Target, the 16S rRNA processing protein RimM: MAIFDDLRALYDNGWDASFDYKGQVCGIFPNSVYDIVVVLGDNKFKVSSFDELISLQIKGKTLLEIMSEVEVQYG

Starting binder, a nanobody: QVQLQESGGGLVQPGGSLRLSCAASGFTSSDSEMSWVRQAPGEGREWVSSILLRIGFEYYDDSVKGRFTIARDNVKNTLYLLMDSLKSDDTAVYYCTTKTMVESTGRAVFVWGQGTQVTVSS

The two are predicted to dock like this:
Amino acid sequence: MAIFDDLRALYDNGWDASFDYKGQVCGIFPNSVYDIVVVLGDNKFKVSSFDELISLQIKGKTLLEIMSEVEVQYG
Amino acid sequence: QVQLQESGGGLVQPGGSLRLSCAASGFTSSDSEMSWVRQAPGEGREWVSSILLRIGFEYYDDSVKGRFTIARDNVKNTLYLLMDSLKSDDTAVYYCTTKTMVESTGRAVFVWGQGTQVTVSS
């Protein structure tokens, strides 16, 4: 739940996020509310809405699930 | 205050190459994402490529992937865009940009350079 609120704030305010997940460097990079780039190790994704952002899955895990397992740095 | 200045644009024939440069001043964060964005006449802005060195992040729009290369020299505080195999569709003003935080609102806003014109025409 807290991760959802943080991701909403990131999206609404245009903040970047970065974190380390299982030794891989990851990040979320909003260019606009319609163009968000997500990097999860070697995987790179472009999504065009908040709904697409929270629906993104990598190997059966959502972005929210991944972010709940790590310390996220915003800004 | 972050200030950005683009250079290196010009007129080239299709298939030609150009190297764009963006000199940054007042820049204090090595973790800041920097980007190239282009705007053709009558069009909206299109994010072309981005780089964040700390995490090895490089993004290329599908329309330029394989033809353009982004690079950043943190010692010189300079961002580059190497453009090969240029097409008429690449004609645009190219801007360099980075985010900064507006402390009074907590919002990120982009700081923009003035742009450099790239024209691909025979």
């Amino acid at each position: 739940m807290a991760i959802f609120d943080d991701l909403r704030a990131l999206y609404d305010n245009g903040w970047d996020a970065s974190f380390d997940y299982k030794g891989q460097v990851c990040g979320i990079f909003p260019n606009s509310v319609y163009d968000i780039v997500v990097v999860l190790g070697d995987n790179k994704f472009k999504v065009s809405s908040f709904d697409e952002l929270i629906s993104l899955q990598i190997k059966g895990k959502t972005l929210l699930e991944i972010m709940s397992e790590v310390e996220v740095q915003y800004g | 205050q972050v200030q950005l200045q683009e250079s290196g644009g010009g007129l080239v024939q299709p298939g030609g190459s150009l190297r764009l440069s963006c000199a940054a001043s007042g820049f204090t964060s090595s973790d800041s994402e920097m980007s190239w964005v282009r705007q053709a006449p009558g069009e909206g802005r299109e994010w072309v490529s981005s780089i964040l060195l700390r995490i090895g992040f490089e993004y290329y729009d599908d329309s330029v992937k394989g033809r353009f290369t982004i690079a950043r020299d943190n010692v010189k505080n300079t961002l580059y865009l190497l453009m090969d195999s240029l097409k008429s569709d690449d004609t645009a003003v190219y801007y360099c940009t980075t985010k900064t935080m507006v402390e009074s609102t907590g919002r990120a806003v982009f700081v923009w350079g003035q742009g450099t014109q790239v024209t691909v025409s025979s």

The site on RimM comprised a helix end and loop from Asp12 to Asp16, strands bearing hydrophobic Val25, Phe29, Val37 and Val39, and polar residues including Ser18, Asn31, Lys44, Lys46 and Gln73. Numbering is sequential along each chain and follows no antibody scheme. All structures and binding outcomes were predictions, with no experimental measurements behind them. Each mutant was made from, and compared with, the best design so far (the template).

With Arg107→Lys in CDR3, the binder's engagement with the target was predicted to be enhanced. Arginine had only grazed target Asp12, Asn13 and Trp15, whereas lysine settled against Asn13, perhaps because its slimmer tip fitted more easily. This mutant became the template.

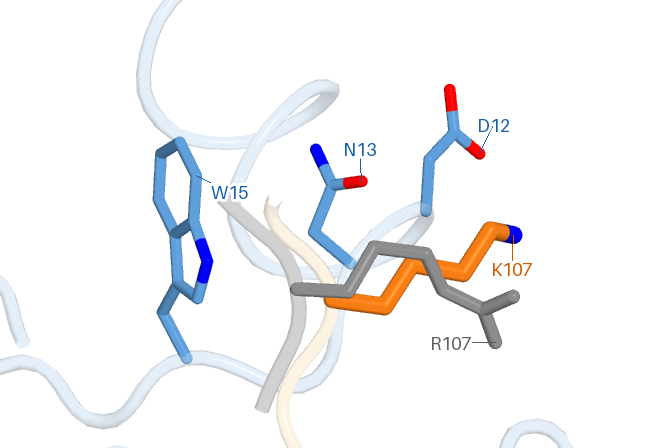
Arg107→Lys near target Asp12, Asn13 and Trp15, with the old side chain gray, the new one orange and target residues blue. These views use one predicted model apiece and draw its polar contacts as dashes; the discussion ignores those that don't recur across predictions.

The binder was modified through Tyr59→Phe in CDR2, and its predicted affinity fell sharply. Tyrosine had rested against target Val37 and Lys44, and without its hydroxyl the binder could not be placed reliably. The hydroxyl may have mattered in this template, as it had bonded to target Lys46 in the starting design.

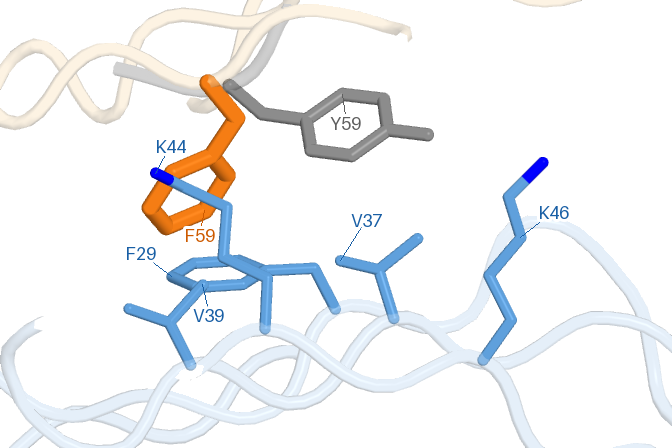
Tyr59→Phe, overlaid on the template's pose, with target Val37, Lys44 and Lys46.

The Phe110→Gln mutant, modelled with the target, was seemingly a far weaker binder. The CDR3 ring had lain against target Asn31, and glutamine yielded no trustworthy binding geometry. A flexible amide probably could not replace that broad, flat surface.

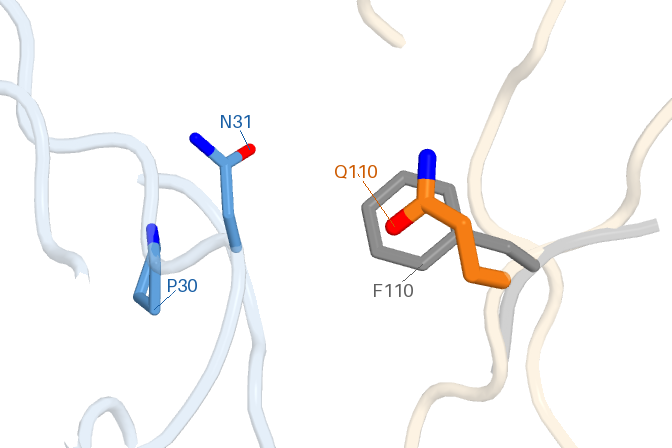
Phe110→Gln beside target Pro30 and Asn31.

When the binder took on Tyr59→His, predicted engagement was severely impaired. No dependable complex emerged, so it could only be inferred that the smaller, more polar ring was a poor replacement against target Val37 and Lys44.

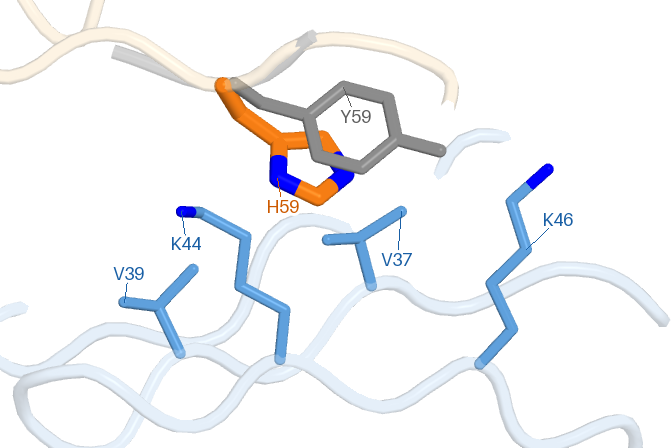
Tyr59→His, overlaid on the template's pose, with target Val37, Val39 and Lys44.

Through Ser50→Trp in CDR2, computed affinity rose. Serine had made no lasting contact, while the indole reached target Phe29 and Val37, probably filling a gap over the hydrophobic strands. Binder Tyr59 also gained contact with target Val39, and the backbone of binder Tyr60 formed a hydrogen bond to target Lys44. The substitution was carried forward.

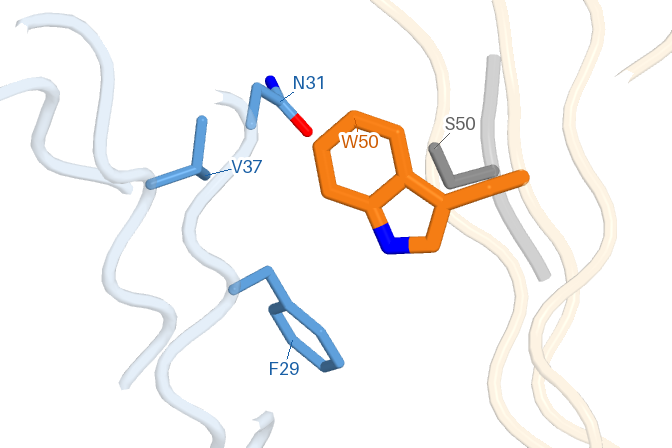
Ser50→Trp with target Phe29, Asn31 and Val37.

The Arg54→Tyr mutant appeared, in the model, to bind about as well as the template. The CDR2 arginine had hydrogen-bonded to target Ser18 and Gln73, which tyrosine merely brushed. Those bonds may have offered little net benefit, since water competes for polar groups. Arg54 was retained.

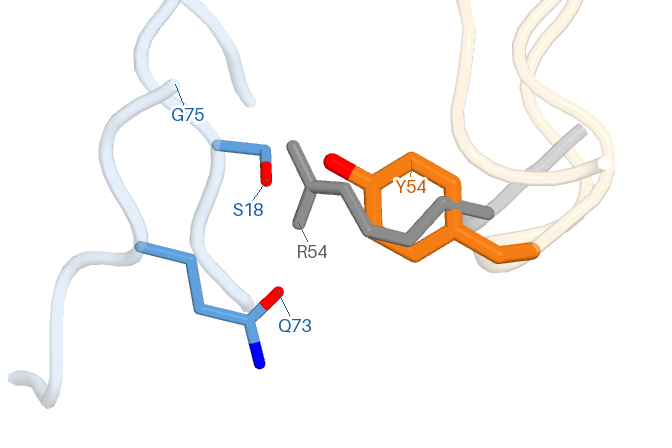
Arg54→Tyr with target Ser18, Gln73 and Gly75.

With Ile55→Tyr in CDR2, engagement was expected to be impaired. Isoleucine had only skimmed target Ser18 and Val25, whereas tyrosine pressed against both and hydrogen-bonded to Ser18. Binder Lys65 also no longer lay near the like-charged target Lys44. These apparently favorable changes did not explain the result.

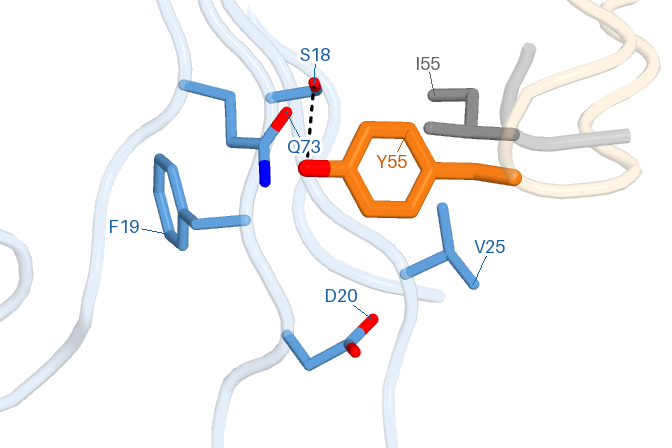
Ile55→Tyr among target Ser18, Asp20 and Val25.

Modification through Phe110→Ile lowered the predicted affinity. Isoleucine still met target Asn31, but binder Trp50 lost target Phe29, binder Tyr59 lost target Val37, and the Tyr60 backbone bond disappeared. A new salt bridge from binder Asp61 to target Lys44 evidently did not compensate. The ring may have helped set the binder's angle on the strands.

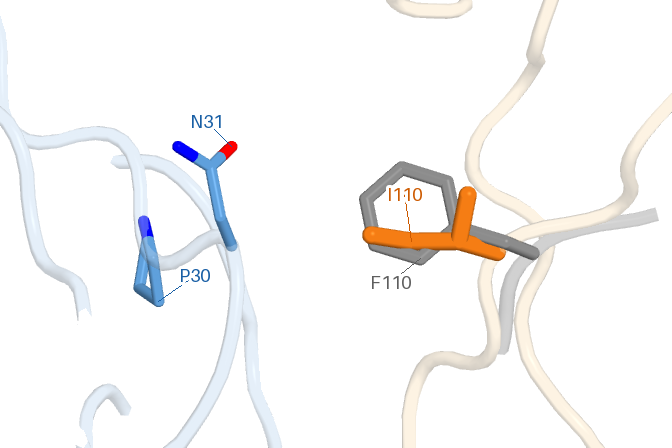
Phe110→Ile beside target Pro30 and Asn31.

The modelled Tyr59→Lys mutant seemed a much weaker binder. Tyrosine had covered target Val37, Val39 and Lys44, and with lysine the binder's placement became uncertain. Losing the ring and bringing a positive charge toward target Lys44 and Lys46 were both plausible causes.

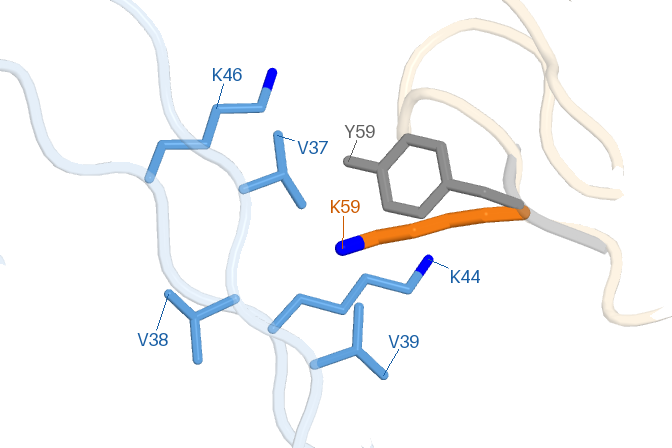
Tyr59→Lys, overlaid on the template's pose, with target Val37, Val39, Lys44 and Lys46.

When the binder took on Trp50→Phe, predicted engagement was essentially preserved. The smaller ring kept target Phe29 but not Val37, and binder Tyr59 lost target Val39. A single aromatic ring thus appeared sufficient here, although Trp50 stayed in the template.

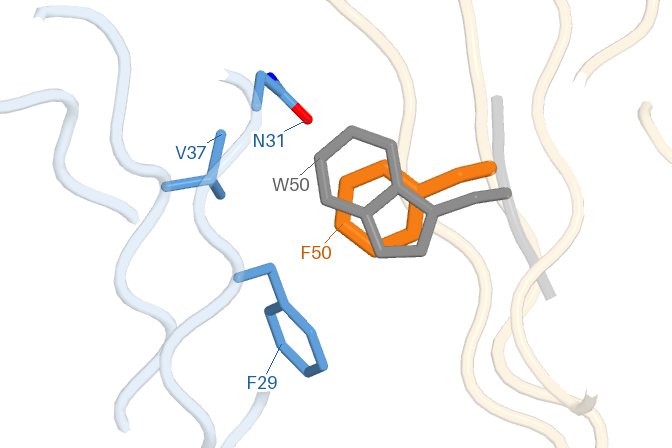
Trp50→Phe with target Phe29, Asn31 and Val37.

The binder was modified through Leu52→Trp in CDR2, and computed affinity fell. Leucine had scarcely reached target Phe29, while tryptophan spread across Asp16, Ala17, Ser18, Phe29 and Gly75. Binder Ala108 gained target Trp15, but the Tyr60 backbone bond was lost. The bulky indole may have shifted the binder or screened target Asp16 from water, offsetting the added contact.

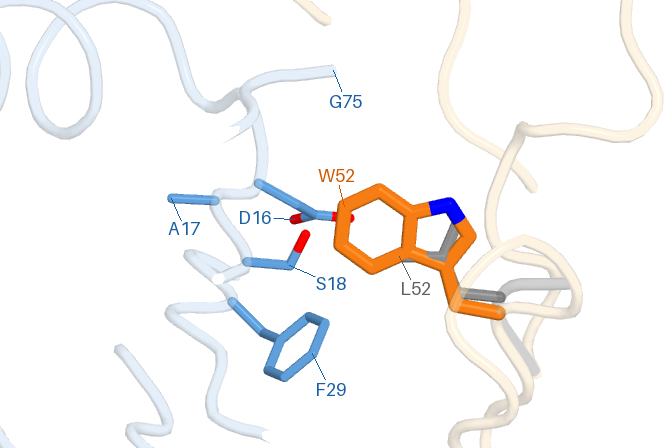
Leu52→Trp among target Asp16, Ala17, Ser18, Phe29 and Gly75.

The Glu33→Ser + Tyr59→Phe mutant, modelled in complex, was seemingly a stronger binder. In CDR1, glutamate had held a negative charge near target Asp16, whereas serine hydrogen-bonded to that residue and touched target Phe29. Binder Phe59 kept target Val39 and Lys44 and exchanged Val37 for Phe29. Binder Ile55 gained target Val25, while binder Phe57 lost target Phe29 and the Tyr60 backbone bond disappeared.

Relief of charge repulsion was a plausible contributor, but Glu33→Ser was never tested alone. Tyr59→Phe had fared badly in a binder lacking both Ser33 and Trp50, so its effect probably depended on its neighbors. Both substitutions entered the template.

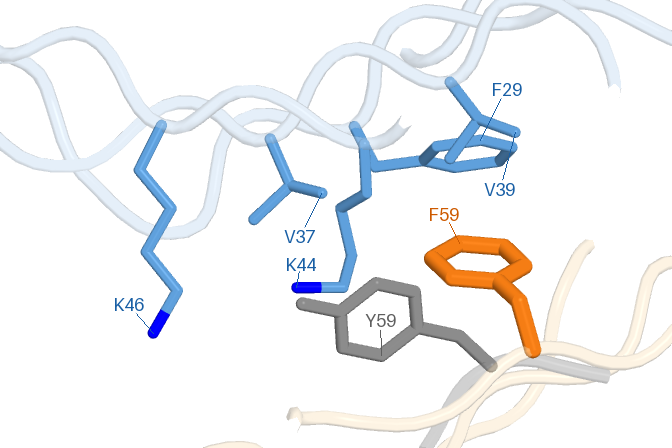
Tyr59→Phe with target Phe29, Val37, Val39 and Lys44.

With Met101→Pro in CDR3, engagement was predicted to be enhanced. Methionine had made only glancing contact with target Trp15, whereas proline sat against it. Binder Lys99 also gained Trp15, and binder Arg54 settled against target Gln73. Proline pairs well with aromatic faces and may also have stiffened the loop. It was carried forward.

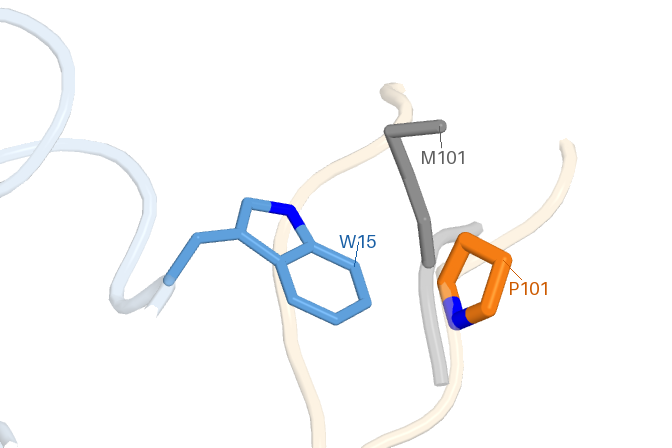
Met101→Pro beside target Trp15.

Through the reversions Trp50→Ser + Pro101→Met, computed affinity dropped steeply. Serine gave up target Val37, although methionine still contacted target Trp15 and binder Leu52 gained target Phe29. Binder Trp47 lost its hydrogen bond to target Asn31, and target Lys44 lost its contact with binder Phe59 and its salt bridge with binder Asp62. The result agreed with the earlier gains at both positions but could not be apportioned between them.

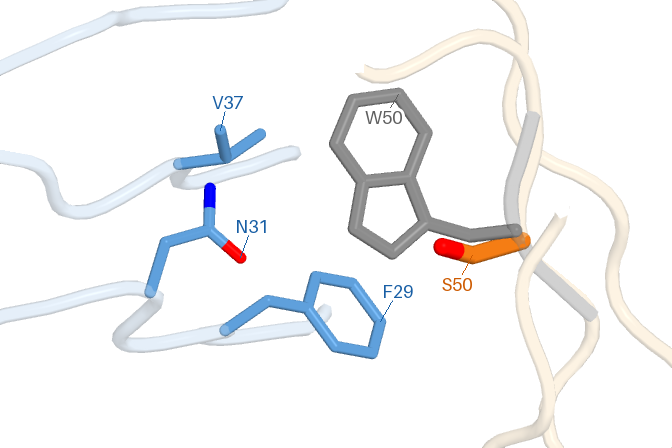
Trp50→Ser with target Phe29, Asn31 and Val37.

The Phe57→Ile + Pro101→Met mutant was modelled as a far weaker binder. In CDR2, phenylalanine had spanned target Val25 and Val39, while isoleucine reached only Val25. Methionine kept target Trp15, but binder Ser33, Ile55 and Phe59 lost target Phe29, Val25 and Lys44, respectively. Isoleucine's shorter reach may have loosened the interface, though removal of the proline probably also contributed.

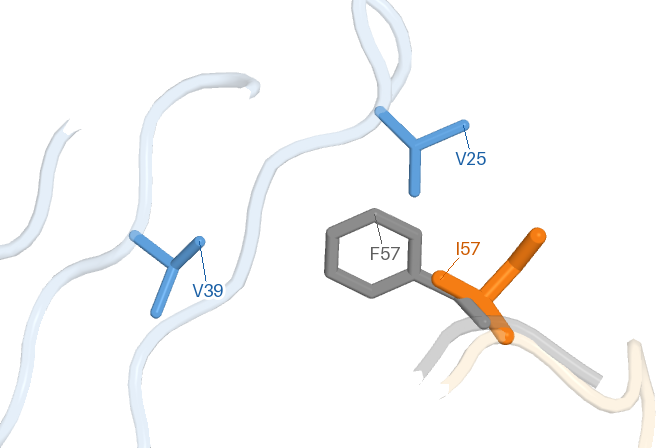
Phe57→Ile beside target Val25 and Val39.

When the binder took on Phe57→His, predicted engagement was impaired. Histidine kept target Val25 but left Val39 for Phe19 and Ser18, hydrogen-bonding to the latter. Neighboring CDR2 residues gained contacts, yet binder Ser33 lost target Phe29 and its backbone bond to target Asp16, and binder Trp47 lost its bond to target Asn31. The polar ring seemed to draw the binder into a less favorable position.

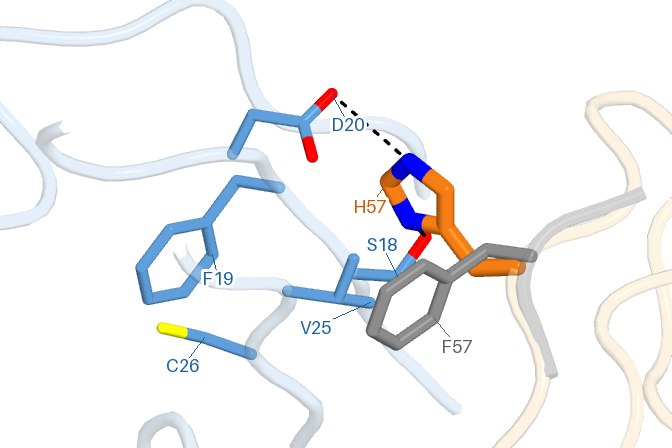
Phe57→His, with the template overlaid on the mutant's pose, near target Ser18, Phe19 and Val25.

The binder was modified through Lys99→Leu in CDR3, and its predicted affinity fell greatly. Lysine had formed a salt bridge with target Asp16, hydrogen-bonded to the backbone of target Gly14 and Pro30, and lain along target Trp15. Leucine could supply none of the polar interactions, which probably explained why no reliable complex was obtained.

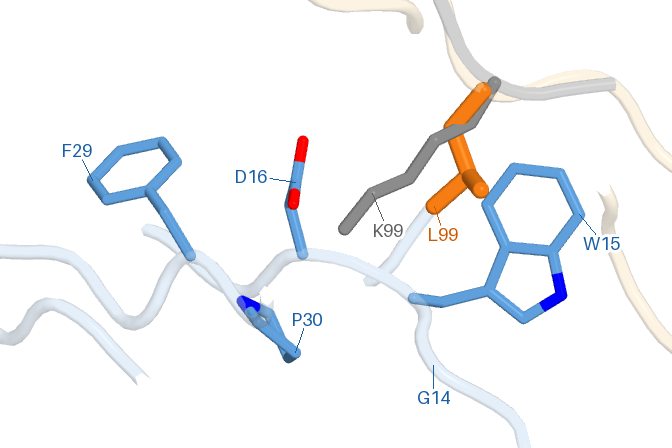
Lys99→Leu, overlaid on the template's pose, with target Gly14, Trp15, Asp16 and Pro30.

The best design carried Glu33→Ser + Ser50→Trp + Tyr59→Phe + Met101→Pro + Arg107→Lys. Its interface was modelled with confidence, and it was predicted to bind far better than the starting nanobody.

Final sequence: QVQLQESGGGLVQPGGSLRLSCAASGFTSSDSSMSWVRQAPGEGREWVSWILLRIGFEFYDDSVKGRFTIARDNVKNTLYLLMDSLKSDDTAVYYCTTKTPVESTGKAVFVWGQGTQVTVSS

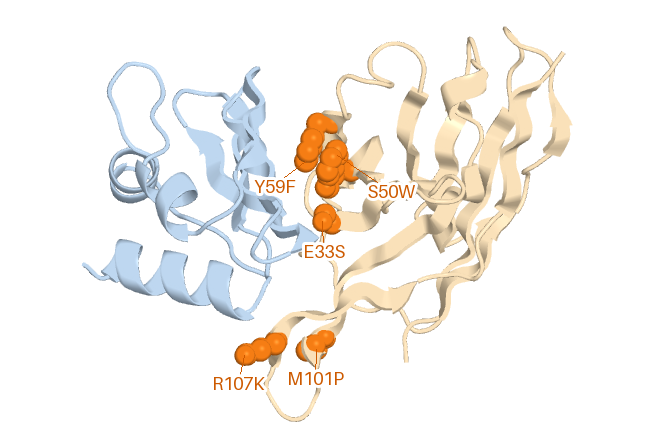
The final complex, with the target pale blue, the binder pale orange and side chains that differ from the start as orange spheres.

Overall, the predictions favored aromatic cover for the target's hydrophobic strands: Trp or Phe at binder position 50, Phe at 57, and Tyr or Phe at 59, with Phe59 favored only alongside Ser33 and Trp50. Around target Asp16, they favored binder Lys99 and probably a small, neutral hydrogen-bonding residue at 33 in place of an acid. Binder Pro101 suited target Trp15, and binder Lys107 suited target Asn13, beside backbone hydrogen bonds from binder Gly106 and Ala108. Binder Phe110 and Trp47 flanked target Asn31, while binder Asp61 and Asp62 paired with target Lys46 and Lys44, although these three framework residues were never varied.

The predictions disfavored His or Lys at binder position 59, His at 57, Gln or Ile at 110, and Leu at 99. They also disfavored large aromatics at 52 and 55, where additional contact came with weaker computed binding.